# Design review: a minibinder against a bacterial HIT domain protein

A methionine at the very start of the target's chain marked this site, with several binder side chains gathered around it. The target was a bacterial HIT domain-containing protein, and the binder a 66-residue minibinder. All structures were generated by modelling, and effects on binding were computed from them, not measured.

Target sequence: MATVFSMIINGDIPGRFVWKDDTAVAFLTINPVTPGHVLVVPREEIDHWEQVDPSVFAHLTAVSQTIGTATRDAFDAPRMGLLIAGLEVPHLHIHVFPAHSLETFDLALAEKDPDPAALDDAAARIRAALRSAGHTEHVAD

Starting binder sequence: SRRRTAEDIVLYFLRGYGPDEPDIRVEKAEFDPRENVFIVDARAGEKRFQFAVSLQGIIQAARIIN

The predicted pose of the binder on its target:
Amino acid sequence: MATVFSMIINGDIPGRFVWKDDTAVAFLTINPVTPGHVLVVPREEIDHWEQVDPSVFAHLTAVSQTIGTATRDAFDAPRMGLLIAGLEVPHLHIHVFPAHSLETFDLALAEKDPDPAALDDAAARIRAALRSAGHTEHVAD
Amino acid sequence: SRRRTAEDIVLYFLRGYGPDEPDIRVEKAEFDPRENVFIVDARAGEKRFQFAVSLQGIIQAARIIN
């Protein structure tokens, strides 16, 4: 079996992408802690963040910052959360999300059954913000 | 039950990430005690999938099964 993130990356399962480049993708999670919760994921199936090639990790971090800036603007959030847990999916993913309190960082409180229309709206808002920031070539549909 | 929860998680996942397809259903779900996961077979139209779902309800792995 591959990870579900590899399935999404390979197009075997569709995703609500907001970013694609040669090294990484980003897409909406279906278990958001807040509206606009994105996962930044390397195309390479690597489990542990501390074992990734340093240049790849630097790139993931840069993409996460770009996504975080666009998401904060799109959602007028007081803070953006940046978090790596990795305990349930053995594929490195960086959580980037609008943060309103310390409770926002509790992944156990993530919404389990969000409205698909809300996910579509969040993706569209982030894509628009990324285009406005000059990243049109990386914005995914 | 945890089996039914795993089935619902897979159905939700396919509706959220999967194709715009009205024929989405679970075909089978069994607990694998060696891997401590539910193995859930499901379909979206003519595409069939197998998922590994943790006891905490996270989809850890998947594959296409035709």
């Amino acid at each position: 079996m591959a990870t579900v993130f590899s399935m999404i990356i390979n197009g075997d399962i569709p995703g609500r992408f907001v970013w694609k480049d040669d090294t990484a993708v980003a897409f909406l999670t279906i278990n958001p802690v807040t509206p606009g919760h994105v996962l930044v994921v390397p195309r390479e199936e690597i489990d542990h963040w501390e074992q990734v090639d340093p240049s790849v990790f630097a790139h993931l971090t840069a993409v996460s910052q770009t996504i975080g800036t666009a998401t904060r603007d799109a959602f007028d959030a007081p803070r953006m959360g940046l978090l790596i847990a990795g305990l349930e999916v053995p594929h490195l993913h960086i959580h980037v999300f609008p943060a309103h309190s310390l409770e926002t960082f509790d992944l156990a409180l993530a919404e389990k059954d969000p409205d698909p229309a809300a996910l579509d709206d969040a993706a569209a808002r982030i894509r628009a913000a990324l285009r406005s920031a000059g990243h049109t070539e990386h914005v995914a549909d | 039950s945890r089996r039914r929860t795993a089935e619902d998680i897979v159905l939700y996942f396919l509706r959220g990430y999967g194709p715009d397809e009205p024929d989405i259903r679970v075909e089978k779900a069994e607990f694998d005690p060696r891997e401590n996961v539910f193995i859930v077979d499901a379909r979206a139209g003519e595409k069939r999938f197998q998922f590994a779902v943790s006891l905490q309800g996270i989809i850890q792995a998947a594959r296409i099964i035709n």

Initially, the binder's fourth strand ran beside target Met1 and Ala2, while its first helix covered a hydrophobic patch around target Ile13 and Ile30. Every mutation below was made in the binder, and each design was compared with the reference, meaning the best design up to that point.

## 1. Ala62→Trp

Binder Ala62, in the fourth strand, shared a backbone hydrogen bond with target Ala2 and rested against target Met7. With tryptophan there, the design ranked worse and was set aside. No reliable bound arrangement emerged, possibly because the bulky indole could not fit where the two backbones met.

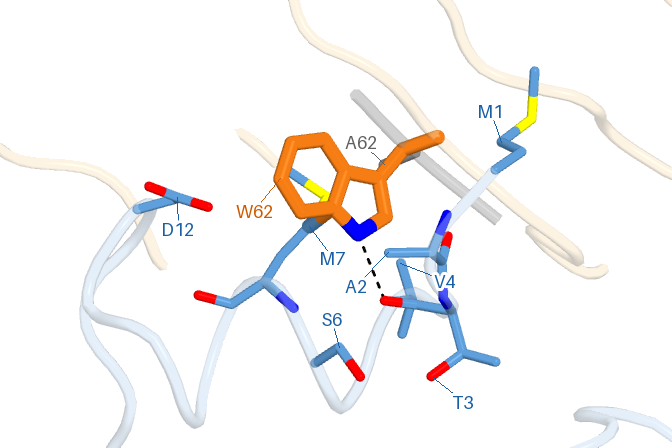
Ala62→Trp, with the old side chain in gray, the new one in orange, and target residues including Ala2 and Met7 in blue. The close-ups each come from a single predicted structure, whose polar contacts are dashed; the text goes by what most predictions agree on, which may be fewer bonds.

## 2. Tyr17→Leu and Arg63→Trp

From the first helix, binder Tyr17 contacted target Ile8, Ile13, Pro14, Gly15, Phe27 and Ile30; binder Arg63, in the fourth strand, lay against target Met1. Predicted binding was reduced, and neither mutation was kept. The complex could not be modelled with confidence. Losing the broad aromatic contact was a plausible cause, but the two effects could not be separated.

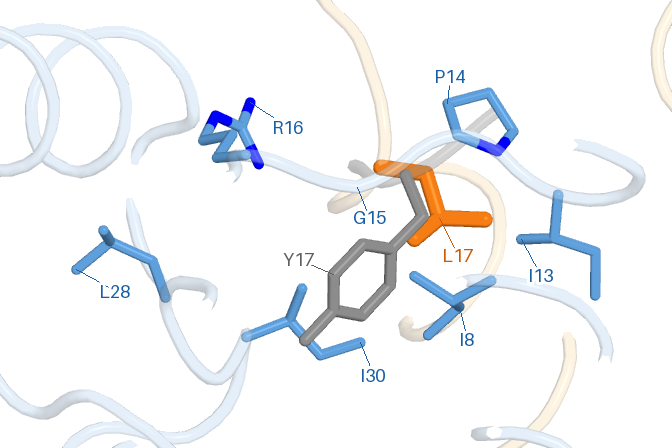
Tyr17→Leu among target Ile8, Ile13, Pro14 and Ile30.

## 3. Ile58→Thr

Binder Ile58 sat in a loop, touching target Glu88. Threonine left predicted binding essentially unchanged, so the reference stood. It preserved the contact and added a hydrogen bond to the glutamate, which may only have repaid the cost of taking both polar groups out of water.

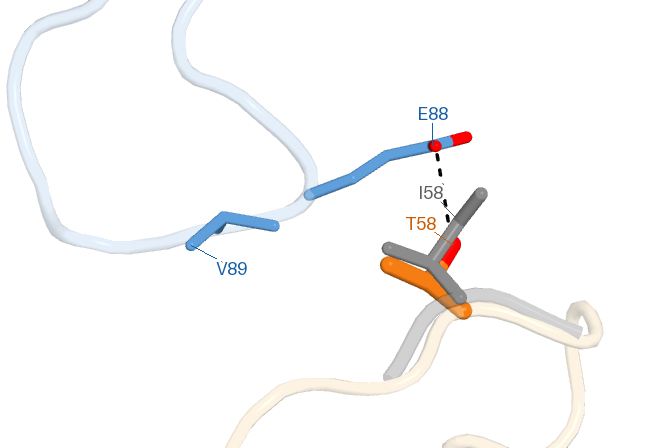
Ile58→Thr beside target Glu88 and Val89.

## 4. Ala62→Asp

This mutation put a carboxylate in place of the binder methyl group that met target Met7, beside the backbone bond to target Ala2. The design scored below the reference, and alanine stayed. Its placement on the target was uncertain, but a larger, charged group probably suited that tight, nonpolar spot poorly.

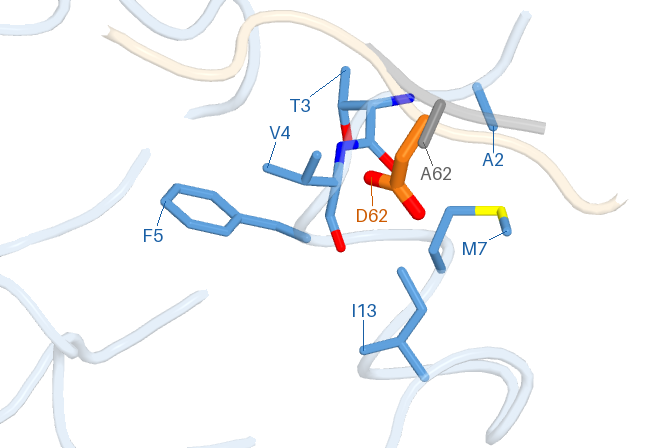
Ala62→Asp laid onto the earlier design's pose, near target Ala2, Val4, Met7 and Ile13.

## 5. Ala61→Arg

Binder Ala61, in the fourth strand, touched only target Met1. The arginine design ranked about level with the reference and was not adopted. The longer side chain also reached target Ala2 and formed a salt bridge with target Glu45, gains perhaps offset by the cost of immobilizing a flexible residue.

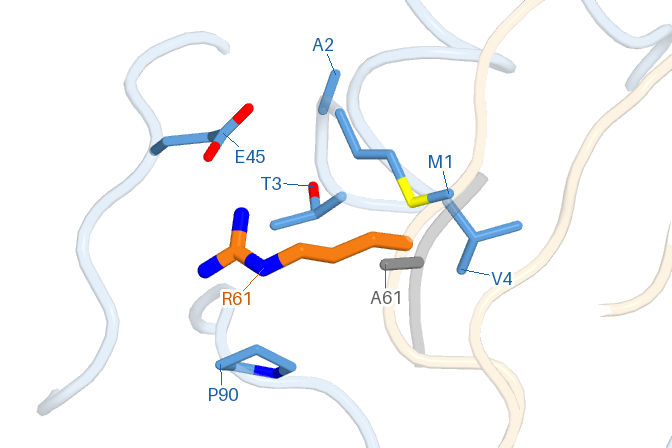
Ala61→Arg with target Met1, Ala2 and Glu45.

## 6. Ser54→Gly

Ser54, in a binder loop, had no lasting contact with the target. Glycine was predicted to be harmless but offered no advantage, so serine remained. The new residue made no steady contact either, consistent with a position that contributed little to the interface.

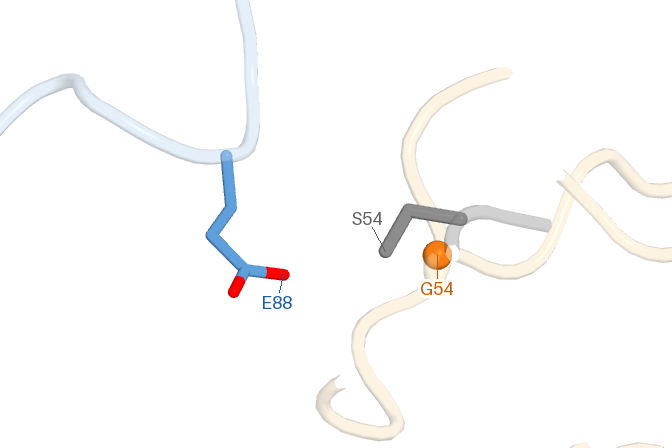
Ser54→Gly shown with target Glu88.

## 7. Phe49→Tyr

In the binder's third strand, Phe49 leaned on target Ile13. Computed binding went up with tyrosine, and this design became the reference. The ring still met Ile13, added contacts with target Met7 and Asp12, and gained a hydrogen bond to the Asp12 backbone. The hydroxyl probably supplied a polar anchor without sacrificing aromatic packing.

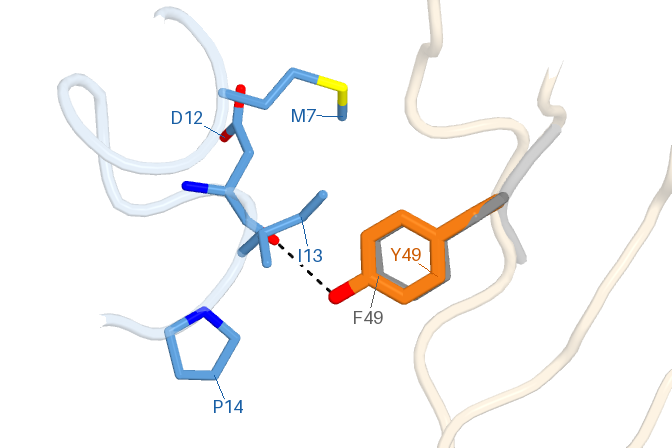
Phe49→Tyr beside target Met7, Asp12 and Ile13.

## 8. Tyr12→Arg

Binder Tyr12, in the first helix, had begun with contacts to target Ile30, Asp113 and Pro114, but in the current reference it merely grazed Ile30. The arginine design scored above the reference and replaced it. Arg12 formed a salt bridge with target Asp113, suggesting that a complementary charge served better here than a loosely engaged ring.

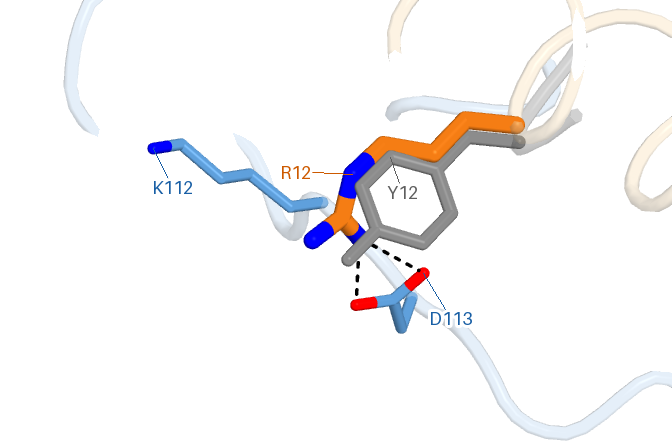
Tyr12→Arg near target Lys112 and Asp113.

## 9. Arg63→Gln

Binder Arg63 lay along target Met1. Computed binding hardly moved with glutamine, and arginine was retained. Glutamine made the same contact, so the methionine seemed to need a side chain to rest against more than a positive charge.

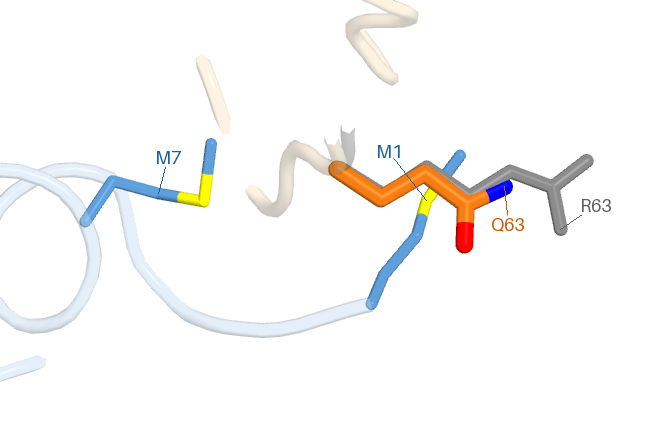
Arg63→Gln with target Met1 and Met7.

## 10. Gly16→Ile

Gly16, in the binder's first helix, hydrogen-bonded through its backbone to target Arg16. The isoleucine design ranked far worse and was dropped.

Ile16 touched target Pro114, but the hydrogen bond disappeared, and binder Tyr17 lost its packing against target Ile8, Ile13 and Phe27. New helix contacts with target Ile30 and Asp113 did not compensate. The branched side chain probably displaced a helix that glycine had allowed to sit close.

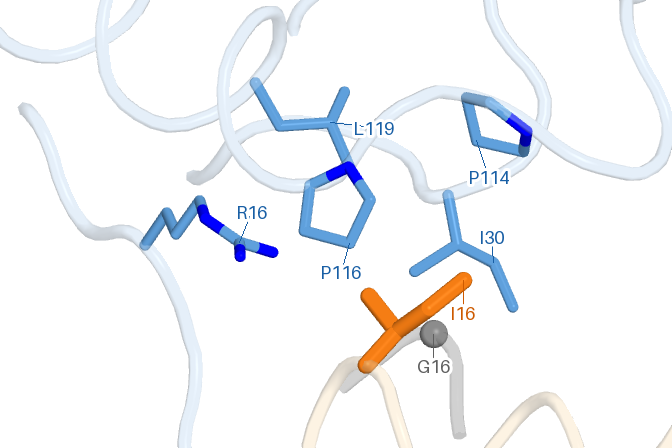
Gly16→Ile among target Arg16, Ile30 and Pro114.

## 11. Ala62→Met

A long, flexible side chain replaced the binder alanine that paired with target Ala2 and touched target Met7. Predicted binding was sharply reduced, leaving the reference in place.

Met62 kept both interactions and also reached target Val4 and Ile13. However, binder Tyr17 lost target Ile13 and Pro14, and binder Pro19 lost target Pro116. The extra bulk apparently bought local contact at the expense of the fit elsewhere.

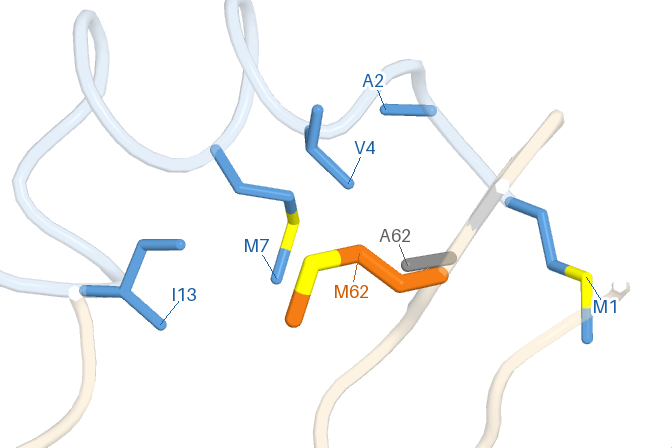
Ala62→Met near target Ala2, Val4, Met7 and Ile13.

## 12. Arg12→His and Tyr49→Leu

Binder Arg12 held the salt bridge to target Asp113, while binder Tyr49 covered target Met7 and Ile13 and bonded to the target's Asp12 backbone. Together the mutations scored far below the reference, and both were discarded.

His12 touched Asp113 with a hydrogen bond in place of the salt bridge, and Leu49 retained only Ile13. Binder Lys47 picked up a bond to the Asp12 backbone, but binder Tyr17 and Pro19 lost target Phe27 and Pro116, respectively. Either mutation, or both, could have caused the decline.

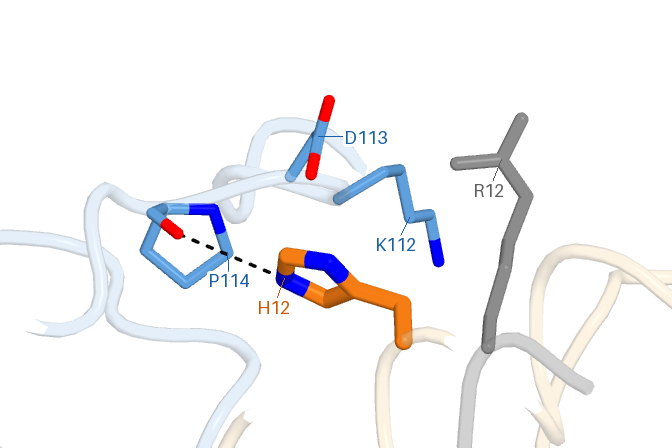
Arg12→His beside target Lys112, Asp113 and Pro114.

## 13. Tyr49→Arg

Here binder Tyr49, with its packing on target Met7 and Ile13 and its bond to target Asp12, was changed alone. Arginine was predicted to be very harmful, so tyrosine stayed.

The hydrogen bond to the Asp12 backbone survived, but the packing did not. Binder Phe13 also lost target Val4, and binder Tyr17 lost target Ile13 and Phe27, although the helix gained other contacts. The hydrogen bond seemed insufficient without a ring covering the hydrophobic surface.

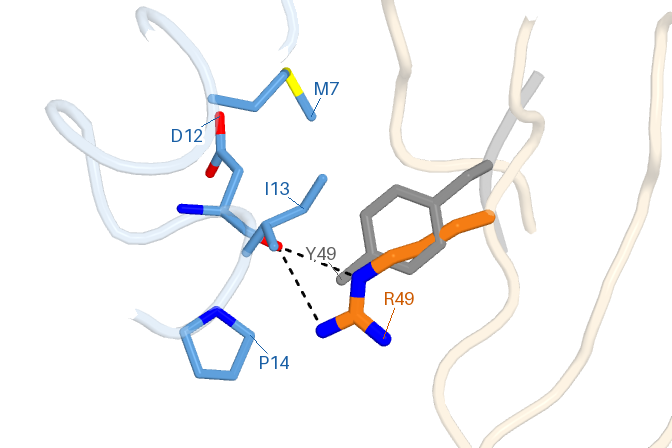
Tyr49→Arg with target Met7, Asp12 and Ile13.

## 14. Lys47→His

Lys47, in the binder's third strand, only brushed target Gly11 and Asp12. With histidine, computed binding went down, and lysine was kept. His47 made no persistent contact, and binder Pro19 lost target Pro116. Removing a positive charge near Asp12 may have mattered, though the contacts did not clearly explain the result.

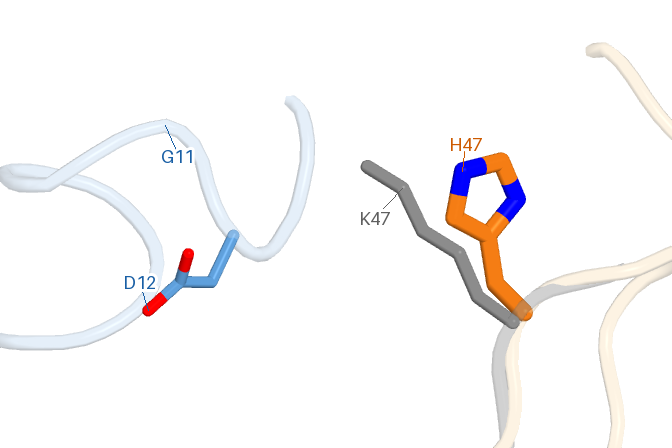
Lys47→His near target Gly11 and Asp12.

## 15. Ala62→Ile

A β-branched side chain took the place of binder Ala62, next to target Ala2 and Met7. This design ranked far worse and went no further. It yielded no dependable model of the complex. Since tryptophan, aspartate and methionine had also fallen short of alanine, limited room was the simplest shared explanation.

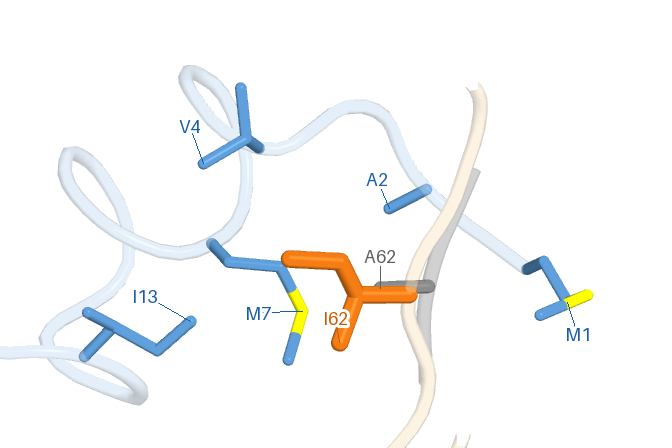
Ala62→Ile among target Ala2, Val4, Met7 and Ile13.

## 16. Ile59→Pro

Binder Ile59 rested on target Val4 from the loop leading into the fourth strand. Predicted binding was greatly improved by proline, making this the new reference.

Pro59 itself only skimmed target Val4 and Val89. Elsewhere, binder Lys47 gained a hydrogen bond to the target's Gly11 backbone, and binder Tyr49 and Phe51 gained packing on target Asp12 and Ile13, respectively. Proline's restricted backbone may have shaped the loop so that the neighbouring strands seated better.

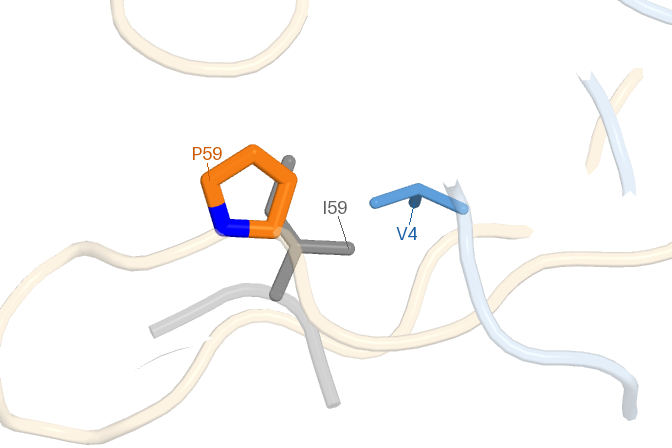
Ile59→Pro beside target Val4.

## 17. Ala61→Glu

Binder Ala61 still contacted just target Met1. The glutamate design scored about the same as the reference and was not carried forward. Glu61 spread across target Met1, Ala2 and Thr3 but brought its negative charge close to target Glu45, so added packing and repulsion may have cancelled.

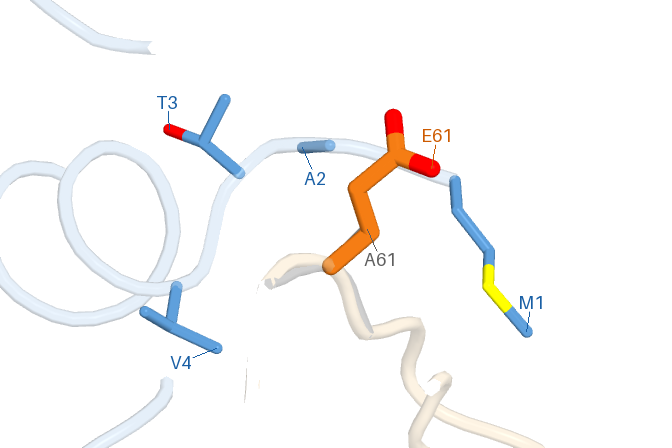
Ala61→Glu with target Met1, Ala2 and Thr3.

## 18. Ile9→Gly and Ala61→Arg

Binder Ile9, in the first helix, made no steady target contact, and binder Ala61 touched target Met1. The pair was predicted to be helpful, and both mutations were kept.

Gly9 remained out of contact. Arg61 lay against target Met1, Ala2 and Thr3, hydrogen-bonded to the Met1 backbone and formed a salt bridge with target Glu45. Meanwhile, binder Pro19, Lys47 and Tyr49 lost contacts with target Arg16, Gly11 and Asp12, respectively. Arginine's interactions were a plausible source of the gain, but it had been neutral alone on an earlier reference and glycine was never tested separately, so neither could take the credit.

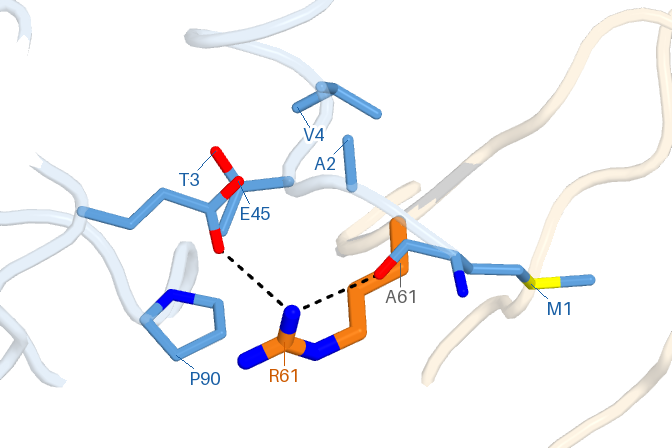
Ala61→Arg among target Met1, Ala2, Thr3 and Glu45.

## The final design and what the target favored

Design 18 was the best overall and ranked far better than the start. It carried Ile9→Gly, Tyr12→Arg, Phe49→Tyr, Ile59→Pro and Ala61→Arg, and its interface was modelled with confidence.

Final binder sequence: SRRRTAEDGVLRFLRGYGPDEPDIRVEKAEFDPRENVFIVDARAGEKRYQFAVSLQGIPQRARIIN

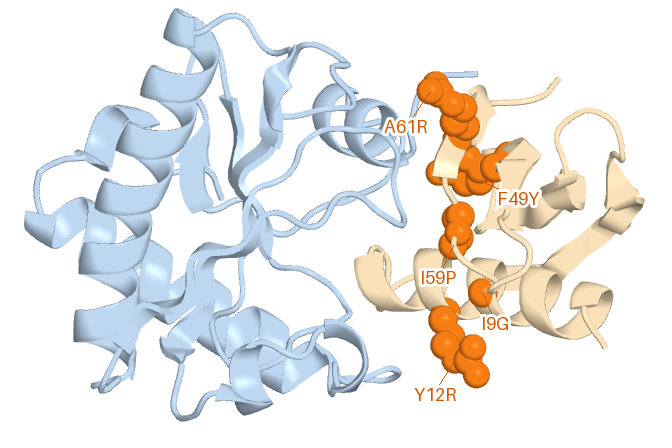
The whole final complex, with the target in pale blue, the binder in pale orange and side chains that differ from the start as orange spheres.

The predictions favored a binder strand paired with the target's N-terminus, through backbone bonds from binder Gln60 and Ala62 to target Val4 and Ala2. They preferred alanine at binder position 62 and proline at 59. Arginine at 61 complemented target Glu45, although its individual benefit remained uncertain.

Around target Ile13, the models favored an aromatic cluster of binder Phe13, Tyr17, Tyr49 and Phe51, with Tyr49 also bonding to the target's Asp12 backbone. In the binder helix, they preferred glycine at 16, beside target Arg16, and arginine at 12, opposite target Asp113. Binder positions 54, 58 and 63 tolerated the single mutations tried.

The changes to avoid, on these predictions, were added bulk at binder positions 16 and 62, loss of the ring at 49, and histidine in place of Lys47. New local contacts did not improve computed binding when they came with binder Tyr17 slipping off its hydrophobic patch.